Biochemist: The target is the dUMP-forming dCTP deaminase from Leptospira borgpetersenii serovar Hardjo-bovis.

Its sequence is: MILTGKEIQKRIGKDIIITPYSEKQLNPNSYNLRLHEELLIYTELPLDMKKPNLTKKQIIPESGLLLKPGILYLGRTLEFTETHHLVPMLEGRSSIGRLGMLVHVTAGFGDVGFKGFWTLEISVIQPLIVYPGVEVCQIFYHTLEGQITEYTSGKYQANQGIQPSMLYQDFEK

The starting minibinder is: SRRYYFGLSPPEYAEKMKENFFESYDFLEENGFLSPIYIKALDEVADEGLEEGYFTEEDRARYKALLHR

Folding the sequences together gives this model.
């Protein structure tokens, strides 16, 4: 089952922590999350699954940044989130998708107890000017049935920023 | 953007929002995250709290003084 926006609001400061929190970002069944100013771009092409693949930082200025097709931008949410007893999930927003901005989040954490900033996988179909602080995605919450197994030590738990791919570690002994 | 009323009594919600504001500020400051974009976001929350009636004018003034010290 998915929590309504009123239930999200009621649970703020309890099972749901969103930092910073604004009521204006609340939806009927979700909460909008904003884009932070930092992006990472992979600097070596082609990417190699067996390598850490170097990145560089790029800042989105308040005046806007032109994103280009064919480039993967790794961003993050402005908000730090912490969730207990619920499964948090992120989804894009239709208004953003209709500009050809694809905001994908593959960290479907089935993990109760996740806390951190969410890494966003951003691409654009056509050249697009983007701005920091724009509500580019939304978080929603599933209730659980059954006995909960807590996960407290994952690769991305309590992350402090944008997390590039760590797949190369699976190839190391 | 949409706005939804909460299910808590006004005094209970007001106290919750004041606590959340300070918890947010303390978390961001203690971890070195309190950059201009976060100060702006919290400044907006202080205005929202006054607009919604759960912060007083005195509260908002105190919170903005903290943010811009």
């Amino acid at each position: 089952m998915i929590l309504t926006g009123k239930e999200i609001q009621k649970r703020i400061g309890k099972d749901i922590i969103i930092t910073p929190y604004s009521e204006k970002q609340l939806n009927p069944n979700s909460y909008n999350l904003r884009l932070h100013e930092e992006l990472l771009i992979y600097t070596e092409l082609p990417l190699d699954m067996k390598k850490p693949n170097l990145t560089k930082k790029q800042i989105i200025p308040e005046s806007g940044l032109l994103l280009k097709p064919g480039i993967l931008y790794l961003g993050r949410t402005l908000e730090f989130t912490e969730t207990h007893h619920l499964v948090p999930m992120l989804e894009g927003r239709s208004s953003i998708g209709r500009l050809g901005m694809l905001v994908h989040v593959t960290a479907g954490f089935g993990d109760v107890g996740f806390k951190g900033f969410w890494t966003l996988e951003i691409s654009v179909i056509q050249p697009l000017i983007v701005y920091p602080g724009v509500e580019v995605c939304q978080i929603f919450y599933h209730t659980l049935e059954g006995q909960i197994t807590e996960y407290t030590s994952g690769k991305y738990q309590a992350n402090q920023g944008i997390q590039p791919s760590m797949l190369y570690q699976d190839f190391e002994k | 953007s949409r706005r939804y009323y909460f299910g808590l009594s006004p005094p209970e919600y007001a106290e919750k929002m004041k606590e959340n504001f300070f918890e947010s500020y303390d978390f961001l400051e203690e971890n070195g995250f309190l950059s201009p974009i976060y100060i702006k976001a919290l400044d907006e929350v202080a205005d929202e709290g006054l607009e919604e009636g759960y912060f007083t004018e005195e509260d908002r003034a105190r919170y903005k003084a903290l943010l811009h010290r």

Structural biologist: All the structures and outcomes here are computed predictions, with no binding measurements behind them.

Biochemist: True or false: P11E+M17K+S24A+D43E and the starting design are predicted to bind about equally.

Structural biologist: False; the variant is predicted to bind slightly better and becomes the running best. In the binder's first helix, Met17 rests against target Tyr21, whereas Lys17 forms a salt bridge with target Glu23. Ala24, like the serine before it, only grazes the target, and positions 11 and 43 make no lasting contact. Binder Glu48 also trades its hydrogen bonds to target Ser22 and the Glu23 backbone for a salt bridge with Lys24. Charge pairing may help, but no edit is isolated.

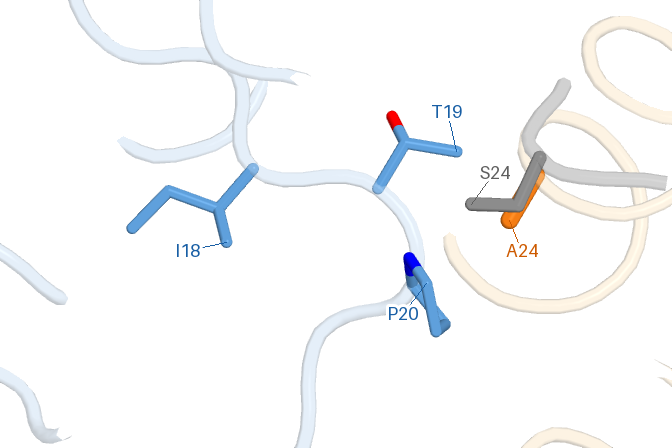
S24A beside target Ile18, Thr19 and Pro20, with the old side chain gray, the new one orange and target residues blue. Only one of the repeated predictions is pictured each time, with dashes for its possible hydrogen bonds; the text goes by what most predictions agree on, which may be fewer bonds.

Biochemist: Does E48Y outperform the running best in predicted binding?

Structural biologist: No, it underperforms badly. Glu48, in the binder's second helix, lies against target Lys24 and pairs with its charge. With tyrosine there, the binder cannot be placed reliably. A bulky, neutral ring probably suits this polar patch poorly.

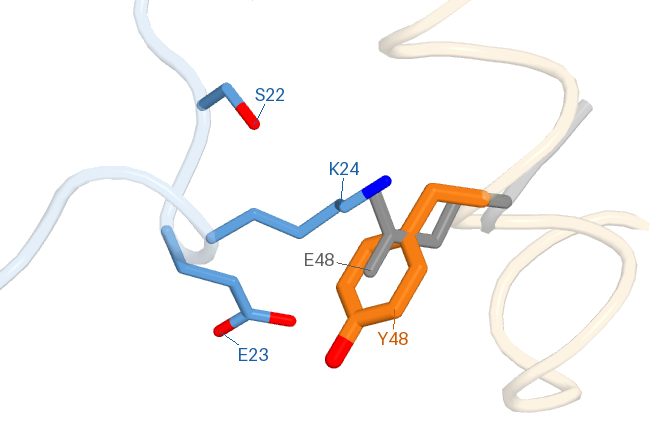
E48Y with target Ser22, Glu23 and Lys24.

Biochemist: Would N20Q+F33L be expected to mature affinity?

Structural biologist: Yes, predicted affinity improves, and both edits carry forward. In a binder loop, Phe33 contacts target Phe117 and Gln160; the smaller Leu33 keeps just the hydrophobic contact with Phe117. Binder Gln20 brushes target Ile12, as asparagine does, and also reaches toward Tyr21. Elsewhere, binder Phe6 settles against target Gln9, and binder Glu48 regains its hydrogen bond to target Ser22 while losing its salt bridge. Either edit could be responsible.

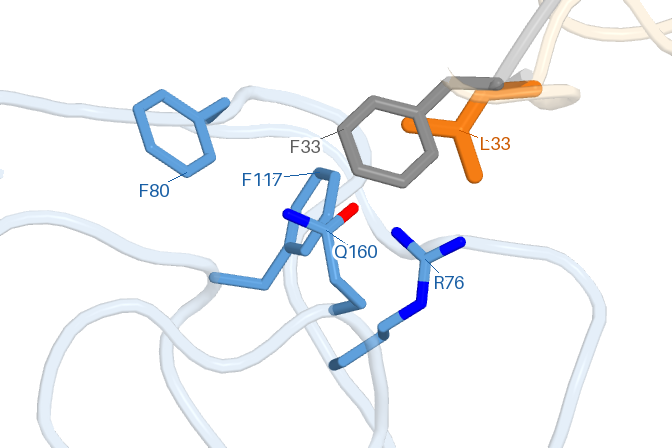
F33L with target Arg76, Phe80, Phe117 and Gln160.

Biochemist: How does Y38E alter the way the binder recognises the target?

Structural biologist: Predicted recognition worsens sharply. Tyr38, in the binder's second helix, nestles against target Pro20, His36 and Leu78, and hydrogen-bonds to Arg76 and the Leu78 backbone. Glutamate offers a salt bridge to Arg76 and a hydrogen bond to His36, but retains packing only with Leu78. Apparently a matching charge cannot replace the ring's broad surface and well-placed hydroxyl.

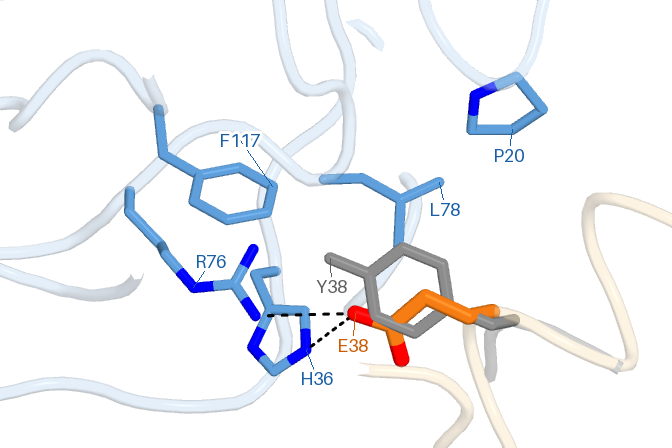
Y38E among target Pro20, His36, Arg76, Leu78 and Phe117.

Biochemist: True or false: F27R+Y54R and the running best have about equal predicted binding.

Structural biologist: False; this design is predicted to bind worse. Phe27, in the binder's first helix, covers target Thr19 and Phe80; arginine touches and hydrogen-bonds to Thr19 but leaves Phe80. At binder loop position 54, a hydrogen bond to target Glu23 becomes a salt bridge. Binder Glu48 also loses its bonds to the target backbone. The new polar contacts may not repay those losses.

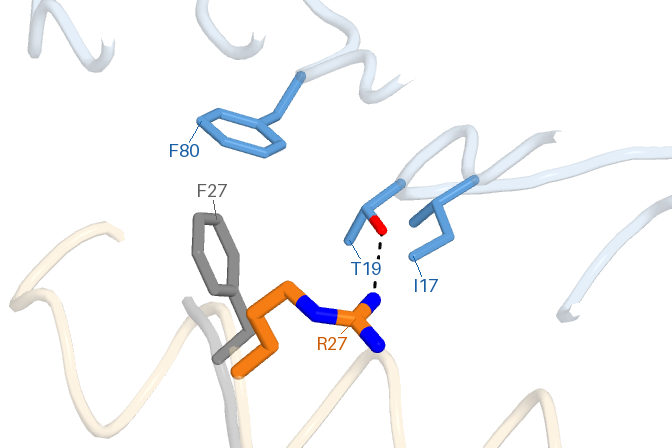
F27R beside target Ile17, Thr19 and Phe80.

Biochemist: Is S1M+V45Q predicted to outperform the running best at binding?

Structural biologist: No, it underperforms. Binder position 1 has no stable contact either way. In the second helix, Val45 skims target Tyr21, and the longer glutamine packs against it. However, binder Phe27 loses target Thr19, and binder Glu48 loses its hydrogen bond to the target's Lys24 backbone. The added contact may come at the expense of others.

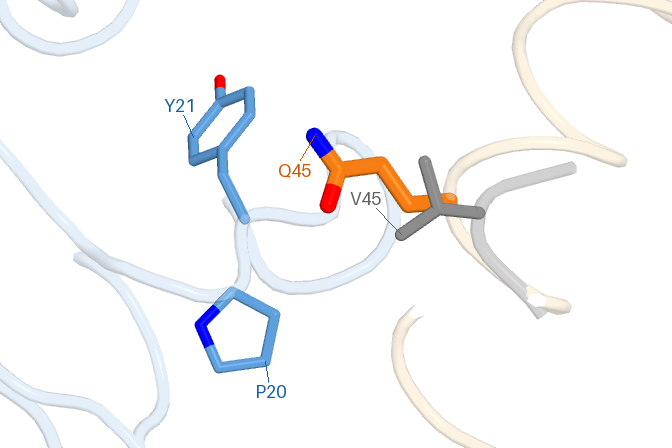
V45Q next to target Pro20 and Tyr21.

Biochemist: Would K17N+I37W+Y38I+L42W count as affinity-maturing in the predictions?

Structural biologist: No, it greatly erodes predicted affinity. In the running best, Lys17 pairs with target Glu23, Ile37 sits against target Leu78 and Pro132, Tyr38 supplies its packing and hydrogen bonds, and Leu42 grazes target Pro20. The variant has no dependable pose from which to read new contacts. Losing Tyr38 is a plausible cause, though the other edits could contribute.

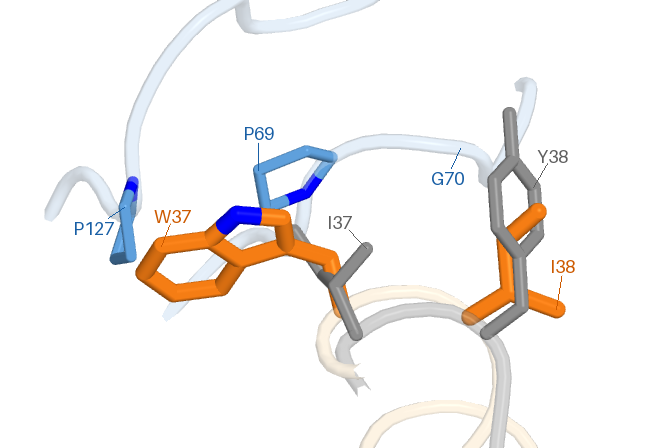
Y38I and I37W, with the old binder overlaid on the new pose, near target Pro69, Gly70 and Pro127.

Biochemist: What does K40A do to recognition of the target?

Structural biologist: Modelled recognition becomes far worse. Lys40, in the binder's second helix, makes only glancing contact with target Glu62, yet alanine leaves the binder's placement uncertain. Longer-range charge attraction might matter, but the contacts don't explain so large an effect.

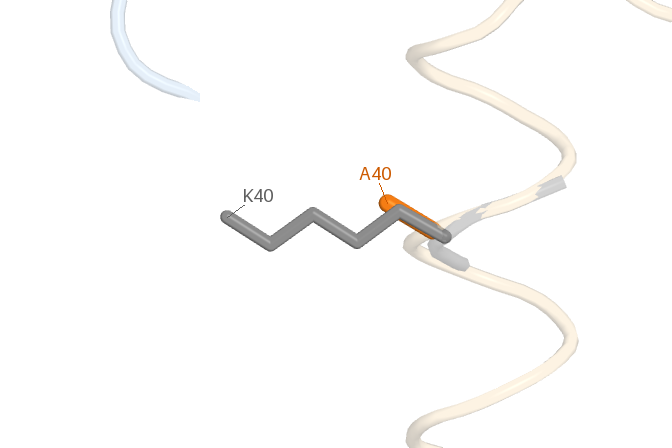
K40A, with the old binder superimposed on the new pose and no target residue near enough to draw.

Biochemist: True or false: K16F+E23R+E52K+Y63F is predicted to bind about as well as the running best.

Structural biologist: False; it is predicted to bind better and becomes the running best. In the binder's second helix, Glu52 has no steady partner, while Lys52 forms a salt bridge with target Glu23. Binder Phe16 lightly touches target Ile12 and Gly13, where lysine brushes Lys10 and Ile12. The binder's own positions 23 and 63 have no lasting contact before or after. The new salt bridge is an appealing explanation, but the gain belongs to the whole set.

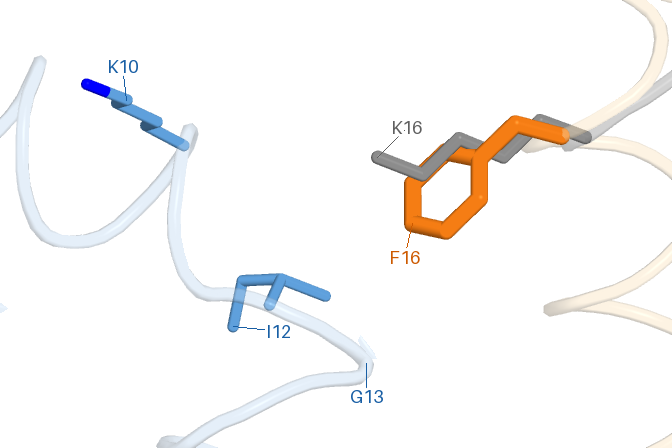
K16F near target Lys10, Ile12 and Gly13.

Biochemist: Does F6Q+Q20V+L28T+Y54K beat the running best in modelled binding?

Structural biologist: No, it falls far short. All these binder positions touch the target beforehand: Phe6 at Gln9 and Lys10, Gln20 at Tyr21, Leu28 at Thr19, and Tyr54 at Glu23. Afterwards, no convincing arrangement emerges. Replacing aromatic rings and leucine with more polar side chains may remove too much packing at once.

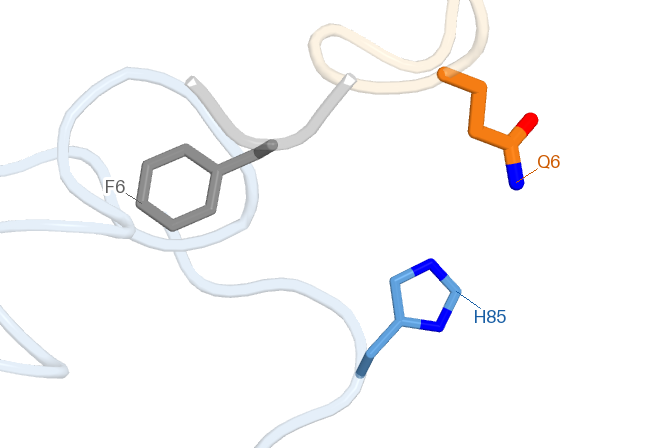
F6Q, with the old binder laid over the new pose, beside target His85.

Biochemist: Would F6D+Q20W+N31H+E48H be expected to mature affinity?

Structural biologist: No, predicted affinity drops steeply. Binder Asp6 swaps the ring's packing for a salt bridge with target Lys14, and binder Trp20 contacts target Ile12, Gly13 and Ile17 instead of Tyr21. Position 31 still only skims target Gln160. Binder His48 hydrogen-bonds to target Glu23 but lacks glutamate's bonds to Ser22 and the Glu23 and Lys24 backbone. Binder Lys17 and Lys52 also lose their salt bridges. Disrupting that polar network probably outweighs the new contacts.

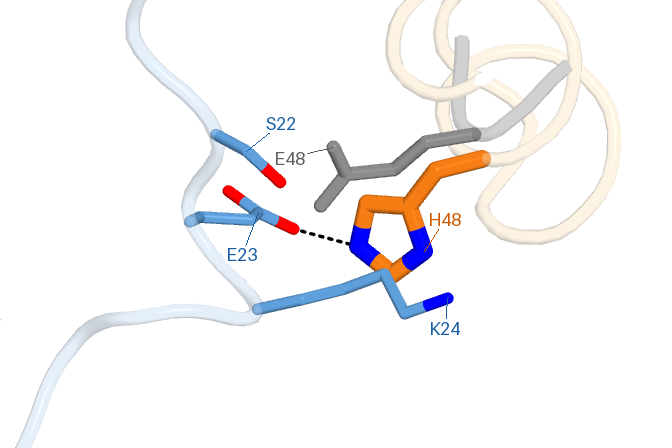
E48H with target Ser22, Glu23 and Lys24.

Biochemist: How does F6E+K17Y+I37Y+V45F affect recognition?

Structural biologist: Recognition is predicted to be much worse. The edits remove the binder's Phe6 ring and the Lys17 charge that pairs with target Glu23. They also enlarge Ile37, which meets target Leu78 and Pro132, and Val45, which meets target Ser22. Lost contacts and crowding are both possible, but the pose is too uncertain to distinguish them.

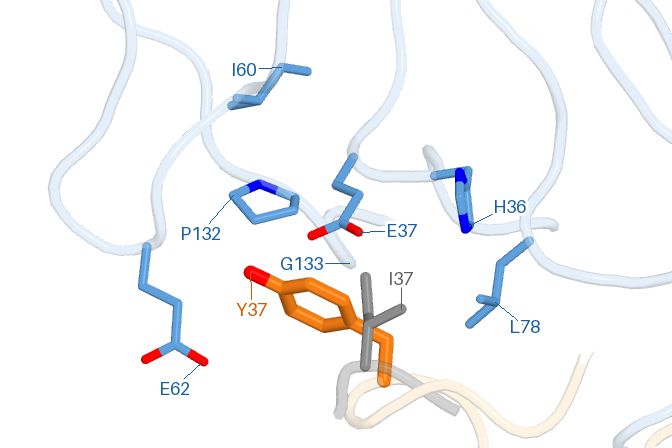
I37Y with target residues including His36, Leu78 and Pro132.

Biochemist: True or false: Y25K and the running best are predicted to bind about equally.

Structural biologist: False; predicted binding improves, and the edit is kept. Neither tyrosine nor lysine at this first-helix position holds a target contact. Elsewhere, binder Phe16 and Glu48 gain packing against target Ile12 and Ser22, respectively, while binder Tyr13, Leu28 and Val45 lose contacts. These shifts don't clearly explain the gain; an effect on the binder's overall charge or its helix is possible.

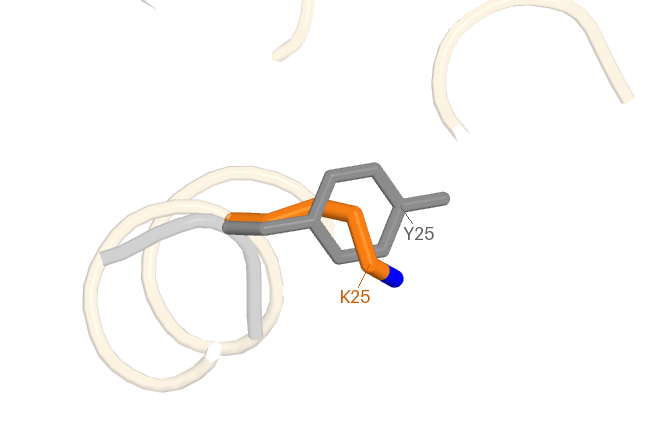
Y25K, with no target residue close enough to be shown.

Biochemist: Is Q20L+L28Q+Y38D+A41Y expected to outperform the running best at binding?

Structural biologist: No, it underperforms by a wide margin. Beforehand, binder Gln20 rests on target Tyr21, Leu28 grazes target Thr19, and Ala41 lies at the edge of target Pro20, Arg34 and Leu78. The variant finds no trustworthy placement. Aspartate is presumably too short and polar to replace binder Tyr38, and a new tyrosine at 41 does not rescue the design.

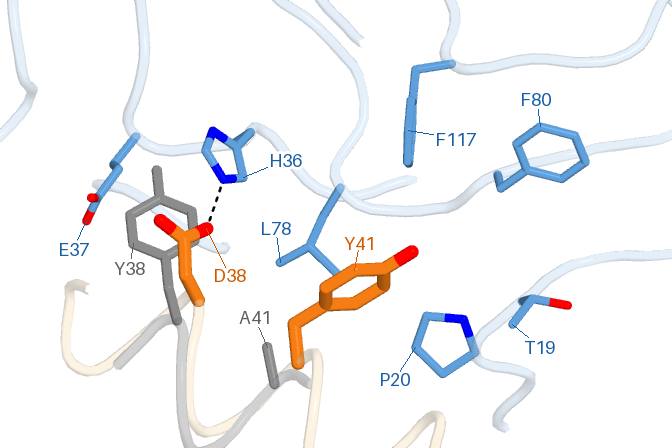
Y38D and A41Y, with the old binder overlaid on the new pose, near target residues including Pro20, His36 and Leu78.

Biochemist: Would E11P+A24E+N31Q+E44A be predicted to mature affinity?

Structural biologist: No, predicted affinity stays about flat, so the running best stands. Where binder Ala24 only brushes target Thr19, glutamate lies against Thr19 and Pro20 and hydrogen-bonds to the Tyr21 backbone. Meanwhile, removing binder Glu44 sacrifices a salt bridge with target Arg34. Contacts at positions 11 and 31 remain absent or slight. The gain and loss may cancel, or neither may matter much.

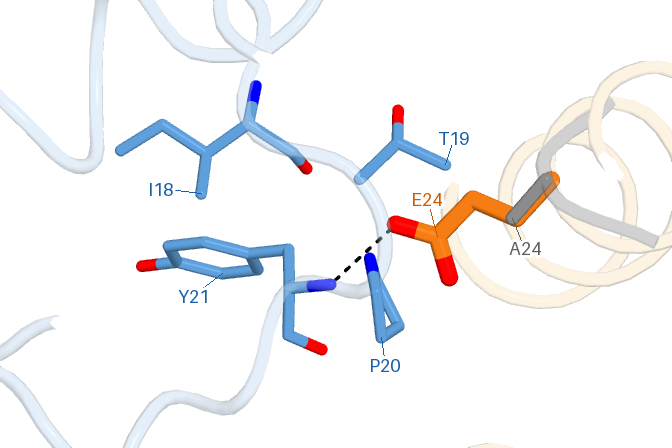
A24E beside target Ile18, Thr19, Pro20 and Tyr21.

Biochemist: How does F16V+E51W change recognition?

Structural biologist: Predicted recognition is essentially unchanged, and neither edit is kept. Valine loses binder Phe16's contact with target Ile12, and tryptophan loses binder Glu51's faint touch on target Lys24. Binder Gln20 picks up Ile12, while Phe27 and Leu28 gain contacts with target Tyr156 and Thr19, respectively, which may compensate.

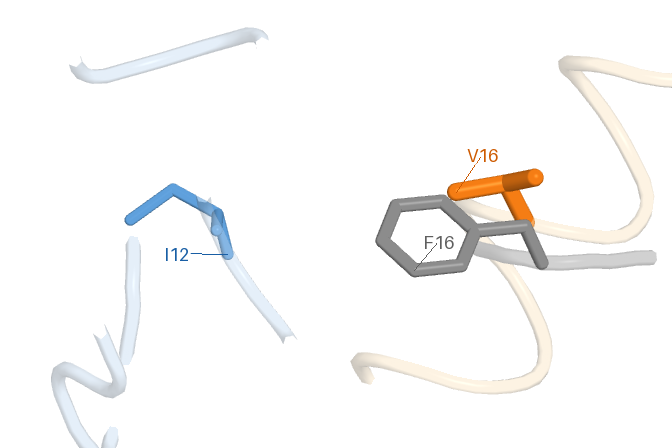
F16V next to target Ile12.

Biochemist: Which design is best overall?

Structural biologist: The one combining P11E+M17K+S24A+D43E, N20Q+F33L, K16F+E23R+E52K+Y63F and Y25K. It is predicted to bind far better than the start, with a confidently modelled interface.

Its sequence is: SRRYYFGLSPEEYAEFKKEQFFRAKDFLEENGLLSPIYIKALEEVADEGLEKGYFTEEDRARFKALLHR

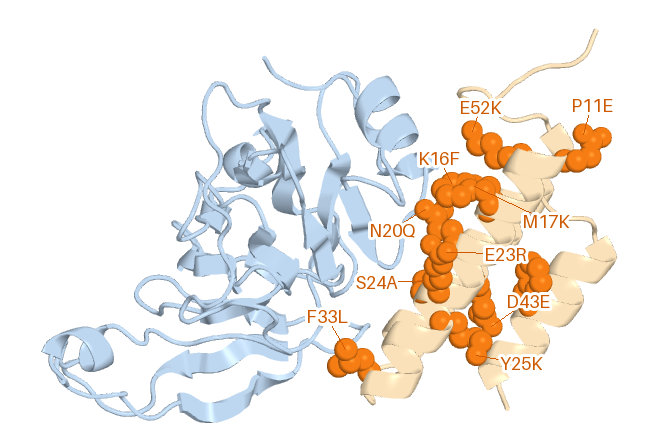
The whole final complex, with the target pale blue, the binder pale orange and side chains that differ from the start as orange spheres.

Biochemist: What does this target want from a binder?

Structural biologist: The predictions most clearly favor binder Tyr38, combining ring packing and hydrogen bonds around target Arg76 and Leu78, and binder Glu48, which hydrogen-bonds to target Ser22 and the neighbouring backbone despite the like charge of Glu23. Single edits also support lysines at binder positions 25 and 40, for reasons the contacts leave open.

With less certainty, they favor binder Lys17, Lys52 and Tyr54 around target Glu23. They also favor hydrophobic binder side chains: Phe6 against target Gln9 and Lys10, Phe27 against Phe80, Leu33 against Phe117, and Ile37 against Leu78 and Pro132. Binder positions 16, 24, 44 and 51 appear more tolerant.

They disfavor replacing Tyr38 or Glu48, removing Lys40, and adding several bulky residues along the second helix's contact face. Designs that trade a well-packed aromatic ring for a charge also fare worse in the predictions, even when a new salt bridge forms.